The target is a DUF5071 domain-containing protein from Alphaproteobacteria, and the sequence used here may cover just one of its domains.

Target sequence: MESKSMKPADCVPRDKHDLPAVRRARALGFPGLNAVLPELLQWICDANWPVAPEVADLLSQSGQEIIPHLQRVLHSKDSDWKFWTIDLVIRNLDPDIRQQLRADLELLANRASREDKLNEVDVVSNEVLNL

Starting minibinder, 94 residues: DEIEKLFKLLKRISALWNQLKFKGKRSEEKFEEFEKELEKEIEKFSEEVQEKAEKLIEKVEEGAEEEGMDFFDYLNDLMSDLSTYEEFEEYLAQ

Backbone model:
């Protein structure tokens, strides 16, 4: 029963096609999903995956608790993950929550590594800063 | 490396098409915009890489027709299965 409350672990996709898990996650909502934010964030590292758009939309509806997890992504070496997290999640966050990431975004926009520039992490960071 | 740039282009453009489906923002005008953008970006590569991209496009067109899918949906499925640049290079060699 997709609309019933479930354990947070049941709301994490098991593979890139596991849309039923995302429907369970949407039914559980926040704050329940706070327990699995790191796990959910891993499912947007490749935006070609069928689950990625829906997981990203769901994550964009989170509250304050997502900030440390987003910072871990932004501090990582995975440029694709950074790009999609900024473009699909951070762009769509509540502006008051997004504001807390300005320093991280400014570093990515202005001091991007070579790999981050190749993947346009600096470009998308700057776009989000100018919203 | 131009082949790696082609890989990134194909992954990104198809992922953005996937996003438009989720957001309900697909249209014939958007499809034409995506076609023009892909063509424009491919033209920036060397002749050798353009030829490889054209062969890939023909395979995607054929596969999309066989499966009854639009071009960018089929491309997105393909790119979701090619997780690494090495897998992409192997695909191109076929």
């Amino acid at each position: 029963m997709e609309s019933k409350s479930m354990k947070p672990a049941d709301c994490v996709p098991r593979d890139k096609h596991d849309l039923p898990a995302v429907r369970r996650a949407r039914a559980l909502g926040f704050p329940g999903l706070n327990a699995v934010l790191p796990e959910l964030l891993q499912w947007i590292c490749d935006a070609n995956w069928p689950v990625a758009p829906e997981v990203a939309d769901l994550l964009s509806q989170s509250g304050q608790e997502i900030i440390p997890h987003l910072q871990r992504v932004l501090h990582s070496k995975d440029s694709d993950w950074k790009f999609w997290t900024i473009d699909l999640v951070i762009r769509n966050l509540d502006p008051d929550i997004r504001q807390q990431l300005r320093a991280d975004l400014e570093l990515l926009a202005n001091r991007a590594s070579r790999e981050d520039k190749l993947n346009e992490v600096d470009v998308v960071s700057n776009e989000v800063l100018n919203l | 490396d131009e082949i790696e740039k082609l890989f990134k282009l194909l992954k990104r453009i198809s992922a953005l098409w996937n996003q438009l489906k989720f957001k309900g923002k697909r249209s014939e005008e958007k499809f034409e915009e995506f076609e023009k953008e892909l063509e424009k970006e491919i033209e920036k590569f060397s002749e050798e890489v353009q030829e490889k991209a054209e062969k890939l496009i023909e395979k995607v067109e054929e596969g999309a027709e066989e499966e009854g899918m639009d071009f960018f949906d089929y491309l997105n499925d393909l790119m979701s299965d090619l997780s690494t640049y090495e897998e992409f290079e192997e695909y191109l060699a076929q």

The site combines a target loop, D46 through P50, with helical surfaces bearing nonpolar P53, F83, W84 and L88. The target also offers acidic E54, D57, D80 and E120, polar N119 and basic K16. The binder meets this site with helices 1 and 4.

All structures and binding effects here are computed predictions, not experimental findings. Each variant is built from, and compared with, the incumbent, the best design so far. Replacements are always in the binder.

## Variant 1

Problem: If the binder carries T84→N, does its predicted binding get stronger?

Solution: No, it stays about the same. Neither side chain at this loop position keeps contact with the target. Binder M79 newly rests against target N48, without evident benefit. The starting design remains the incumbent.

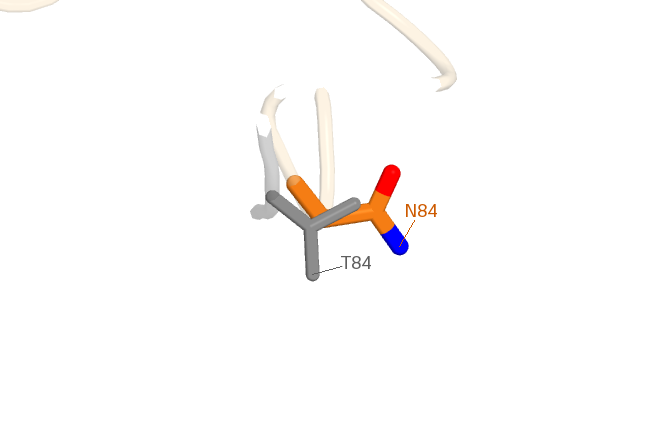
T84→N, with no target residue near enough to draw; close-ups show old side chains in gray, new ones in orange and target residues in blue. Throughout, dashed lines are the polar contacts of just the one model drawn; some don't hold up in repeat predictions, and the text doesn't count them.

## Variant 2

Problem: Could R26→V give the binder a tighter hold?

Solution: Yes, the predicted hold is tighter, and V26 is carried forward. A long, charged loop residue becomes small and nonpolar. Neither engages the target steadily, so the contacts do not explain the gain.

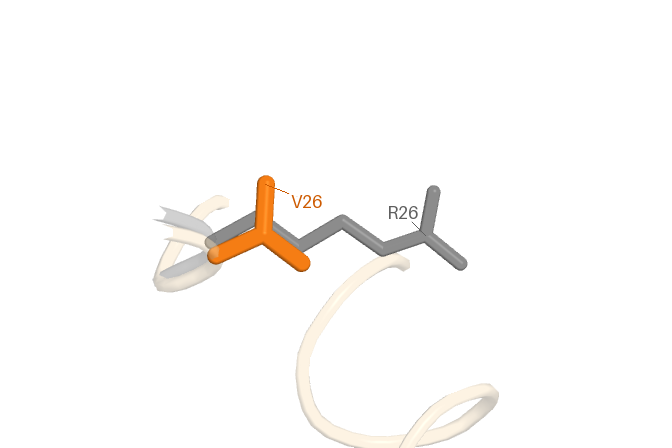
R26→V, with no target residue close enough to show.

## Variant 3

Problem: Does the E67→A variant bind less well than the incumbent?

Solution: No, it is predicted to bind about as well. This helix 3 position has no lasting target partner with or without its charge. E67 stays.

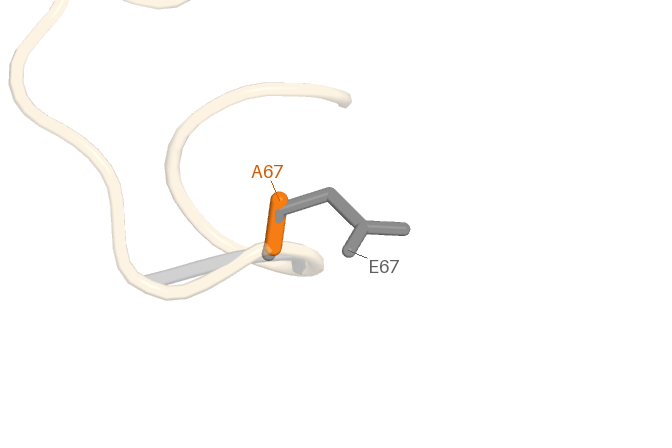
E67→A, with no target residue within drawing range.

## Variant 4

Problem: Gain, loss or no change from K8→M + R12→Y + S14→N + S80→D?

Solution: A large predicted loss, with no reliable bound arrangement. On the incumbent's helix 1, K8 and R12 form salt bridges with target D80 and E120 respectively, and both hydrogen-bond to target N119. R12 also lies against target F83 and W84. Binder S14 hydrogen-bonds to target N48, while S80 on helix 4 nestles against target N48 and W49.

Removing two positive charges and adding a negative one probably suits this acidic site poorly, but no single replacement can be blamed. None is kept.

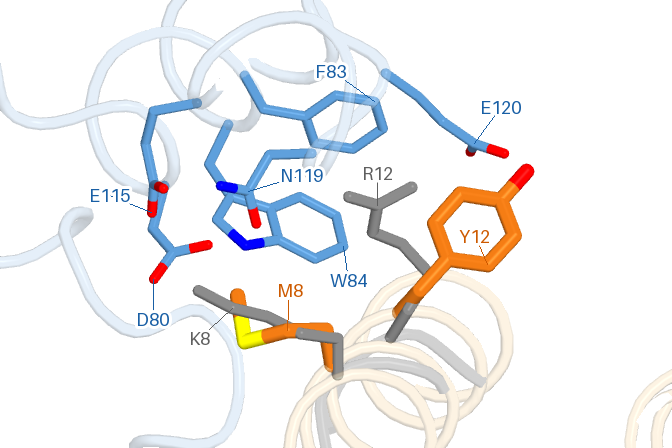
R12→Y + K8→M overlaid on the incumbent's pose, near target D80, F83, W84, N119 and E120.

## Variant 5

Problem: Would the K59→R variant bind better or worse than the incumbent?

Solution: Neither; modelled binding is about the same. The replacement preserves a positive charge on helix 3, where neither residue has a steady target contact. K59 stays.

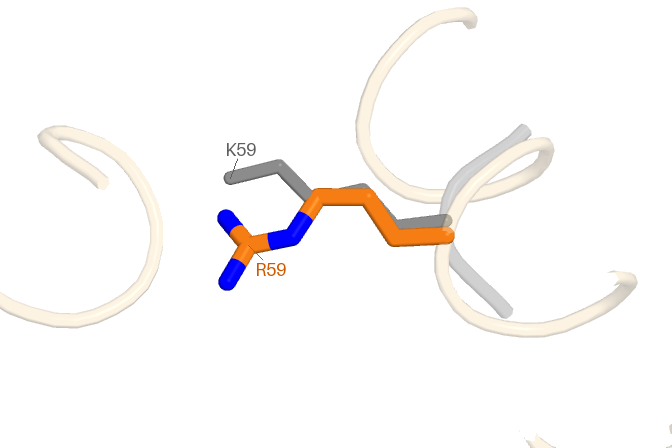
K59→R, with no target residue near enough to appear.

## Variant 6

Problem: What binding outcome is expected from K8→L + S14→A + F22→T + N76→F?

Solution: Binding is predicted to be greatly impaired, and the binder cannot be placed with confidence. The new side chains cannot reproduce K8's salt bridge to target D80, or the hydrogen bonds that S14 and helix 4's N76 make to target N48. On helix 1, threonine offers less surface than the F22 ring, which covers target P53, E54 and D57. Any of these losses could matter, and the incumbent stands.

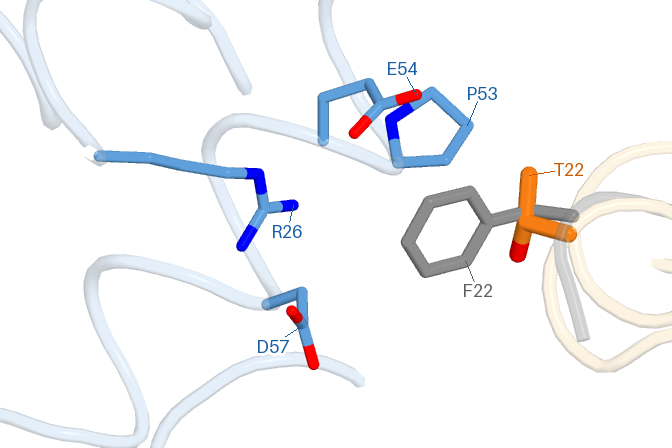
F22→T overlaid on the incumbent's pose, with target R26, P53, E54 and D57.

## Variant 7

Problem: If the binder carries K8→E + A15→G + N76→M + S80→I, does binding get stronger?

Solution: No, predicted binding weakens sharply, and no dependable pose emerges. E8 would face target D80 with a like charge. Glycine removes the A15 methyl group that fits against target A47 and W84, and may loosen helix 1. M76 gives up the amide that bonds to target N48, while I80 may crowd the same loop. These possible causes cannot be separated, and all four replacements are dropped.

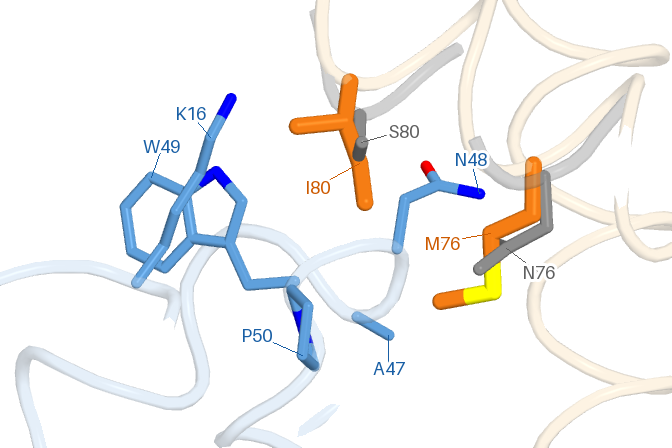
S80→I + N76→M overlaid on the incumbent's pose, with target K16, A47, N48, W49 and P50.

## Variant 8

Problem: Could F22→K give the binder a tighter hold?

Solution: No, the modelled hold is far looser. Phenylalanine lies across target P53, E54 and D57. Lysine still touches P53 and forms a salt bridge with E54, but loses D57. Nearby, binder N18 loses its hydrogen bond to the target A47 backbone, and binder Q19 parts from target P53. A new charge pair apparently cannot make up for the broad ring and these neighboring contacts. F22 stays.

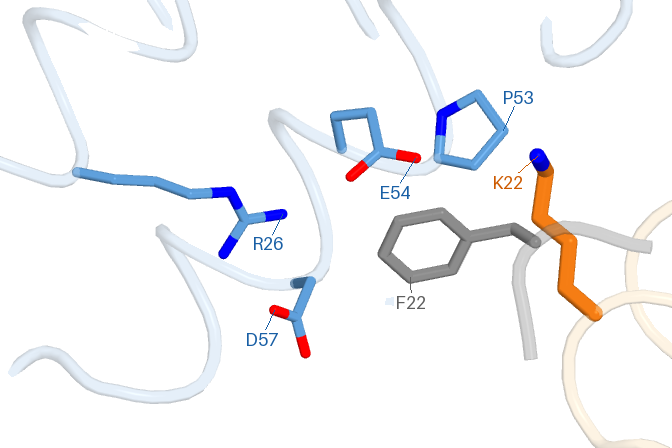
F22→K beside target R26, P53, E54 and D57.

## Variant 9

Problem: With V26 now present, does the T84→N variant bind less well than the incumbent?

Solution: No, predicted binding is again similar. The loop position still has no stable target contact, and binder M79 again picks up target N48. An added contact need not mean an improvement. T84 stays.

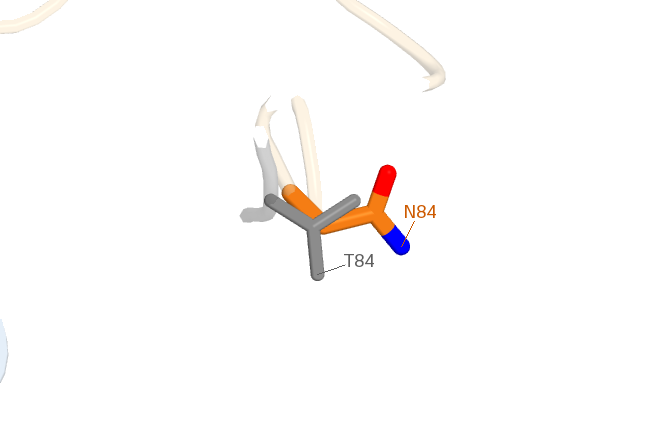
T84→N, with no target residue close enough to draw.

## Variant 10

Problem: Gain, loss or no change from S14→L?

Solution: A large loss in computed binding. Serine on helix 1 hydrogen-bonds to target N48, which leucine only grazes. Binder K11 gains packing against target D46 but loses its backbone hydrogen bond to N48. Binder N76 stops packing against N48, and binder N18 loses its bond to target A47. A bulky nonpolar group seems to disturb the polar network around this loop, so S14 stays.

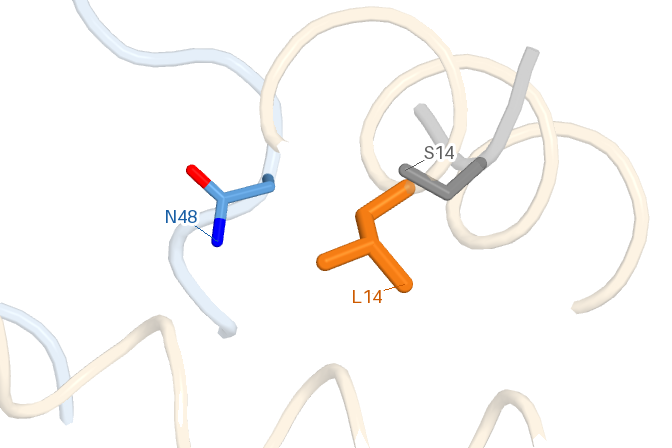
S14→L beside target N48.

## Variant 11

Problem: Would the Q19→W variant bind better or worse than the incumbent?

Solution: Neither; the prediction is about the same. Both residues reach from helix 1 to target P53 and L88. There appears to be room for a large ring, but it finds no new partner. Q19 stays.

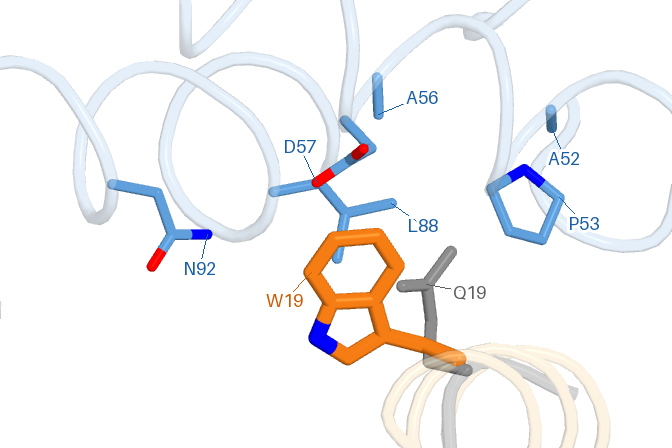
Q19→W with target P53, D57, L88 and N92.

## Variant 12

Problem: What binding outcome is expected from N18→H + Q19→N + L56→V + E87→L?

Solution: Binding is predicted to improve, and all four replacements enter the incumbent. On helix 1, N18 hydrogen-bonds to the target A47 backbone. H18 instead bonds to the target W49 backbone and lies against target N48 and P53. The shorter N19 keeps target L88 but gives up P53. Positions 56 on helix 3 and 87 on helix 5 have no persistent target contact before or after.

Histidine's combination of ring packing and hydrogen bonding is a plausible source of the gain, but its contribution is not isolated.

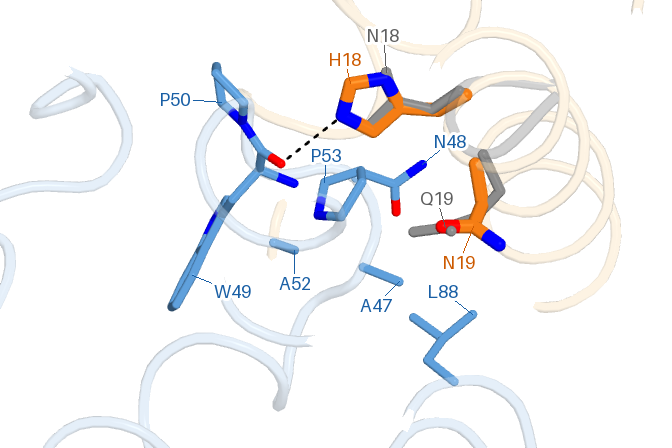
N18→H + Q19→N with target A47, N48, W49, P53 and L88.

## Variant 13

Problem: If the binder carries H18→Y + F22→N + T84→S + L87→D, does binding get stronger?

Solution: No, it is predicted to weaken. Y18 keeps target P53 but trades histidine's N48 and W49 contacts for packing against target P50 and a bond to its backbone. N22 touches target P53 and hydrogen-bonds to E54, but lacks the ring's reach to D57. Binder positions 84 and 87 remain without steady partners.

Binder K11 gains packing with target N48, and binder N19 bonds to the target A47 backbone. The changes at 18 or 22 may outweigh these additions. The incumbent stands.

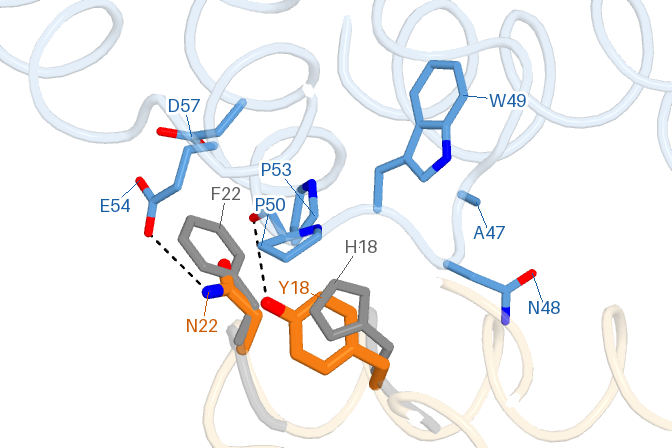
H18→Y + F22→N with target N48, W49, P50, P53, E54 and D57.

## Variant 14

Problem: Could K11→E give the binder a tighter hold?

Solution: No, the predicted hold is far looser, with no trustworthy placement on the target. From helix 1, K11 forms a salt bridge with target D46 and hydrogen-bonds to target N48 through both side chain and backbone. Glutamate likely turns attraction to D46 into repulsion. K11 stays.

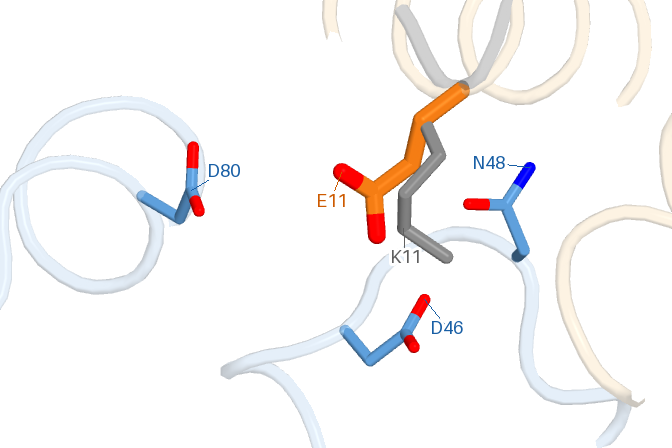
K11→E overlaid on the incumbent's pose, with target D46, N48 and D80.

## Variant 15

Problem: Does the N19→Q variant bind less well than the incumbent?

Solution: No, it is expected to bind about as well. Restored glutamine touches target P53 as well as L88, while binder A15 loses contact with target N48. This suggests that the gain in variant 12 does not depend on N19, which nevertheless stays.

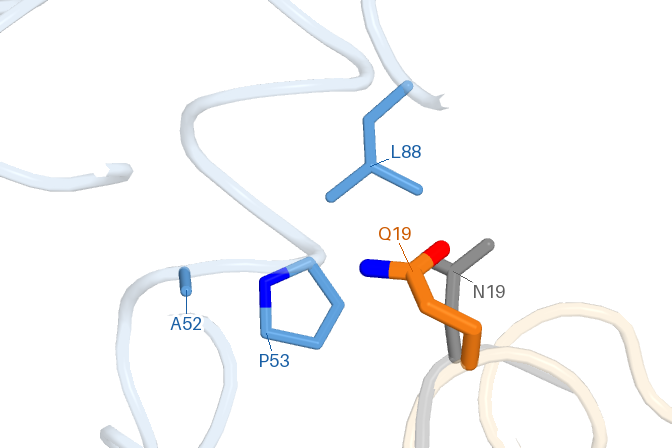
N19→Q beside target A52, P53 and L88.

## Variant 16

Problem: Gain, loss or no change from F22→N?

Solution: A predicted loss. Asparagine touches only target P53, giving up the ring's contacts with E54 and D57. Together with the lysine result, this suggests that the position benefits from a broad nonpolar face. It may also help explain variant 13. F22 stays.

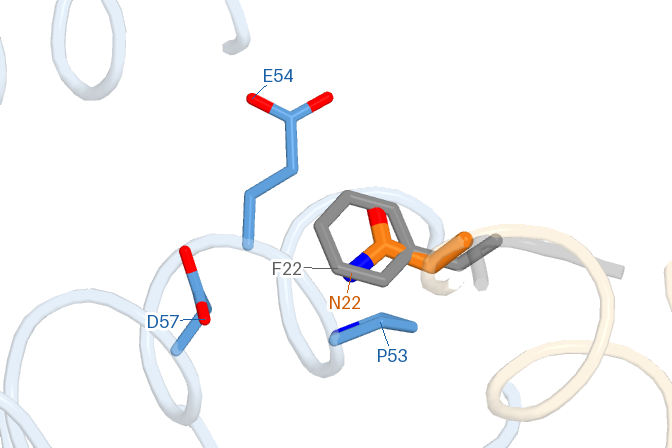
F22→N beside target P53, E54 and D57.

## The design and its lessons

The overall best is variant 12, carrying N18→H + Q19→N + R26→V + L56→V + E87→L. It is predicted to bind far better than the starting design, and its interface is modelled with confidence.

Final sequence: DEIEKLFKLLKRISALWHNLKFKGKVSEEKFEEFEKELEKEIEKFSEEVQEKAEKVIEKVEEGAEEEGMDFFDYLNDLMSDLSTYELFEEYLAQ

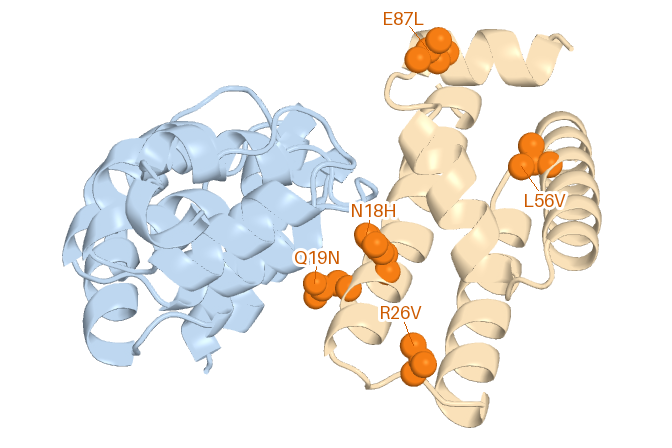
The whole final complex, with the target in pale blue, the binder in pale orange and side chains that differ from the start as orange spheres.

The predictions favor positive charges on binder helix 1 facing the target's acids: K11 with D46, K8 with D80, and R12 with E120. The case is clearest for K11, since the other two are only replaced in groups.

Around target N48, they favor a small, hydrogen-bonding S14, accompanied in the best design by H18, N76 and S80, with binder D81 pairing with target K16. Binder A15 and L16 supply nonpolar contact with target W84, and aromatic F22 is preferred over target P53. Binder position 19 is permissive, accepting glutamine, asparagine or tryptophan. V26 is also favored, although it has no steady target contact.

The predictions argue against reversing the charge at binder position 11, putting nonpolar bulk at 14, exchanging the ring at 22 for a polar or charged side chain, and removing several polar anchors at once.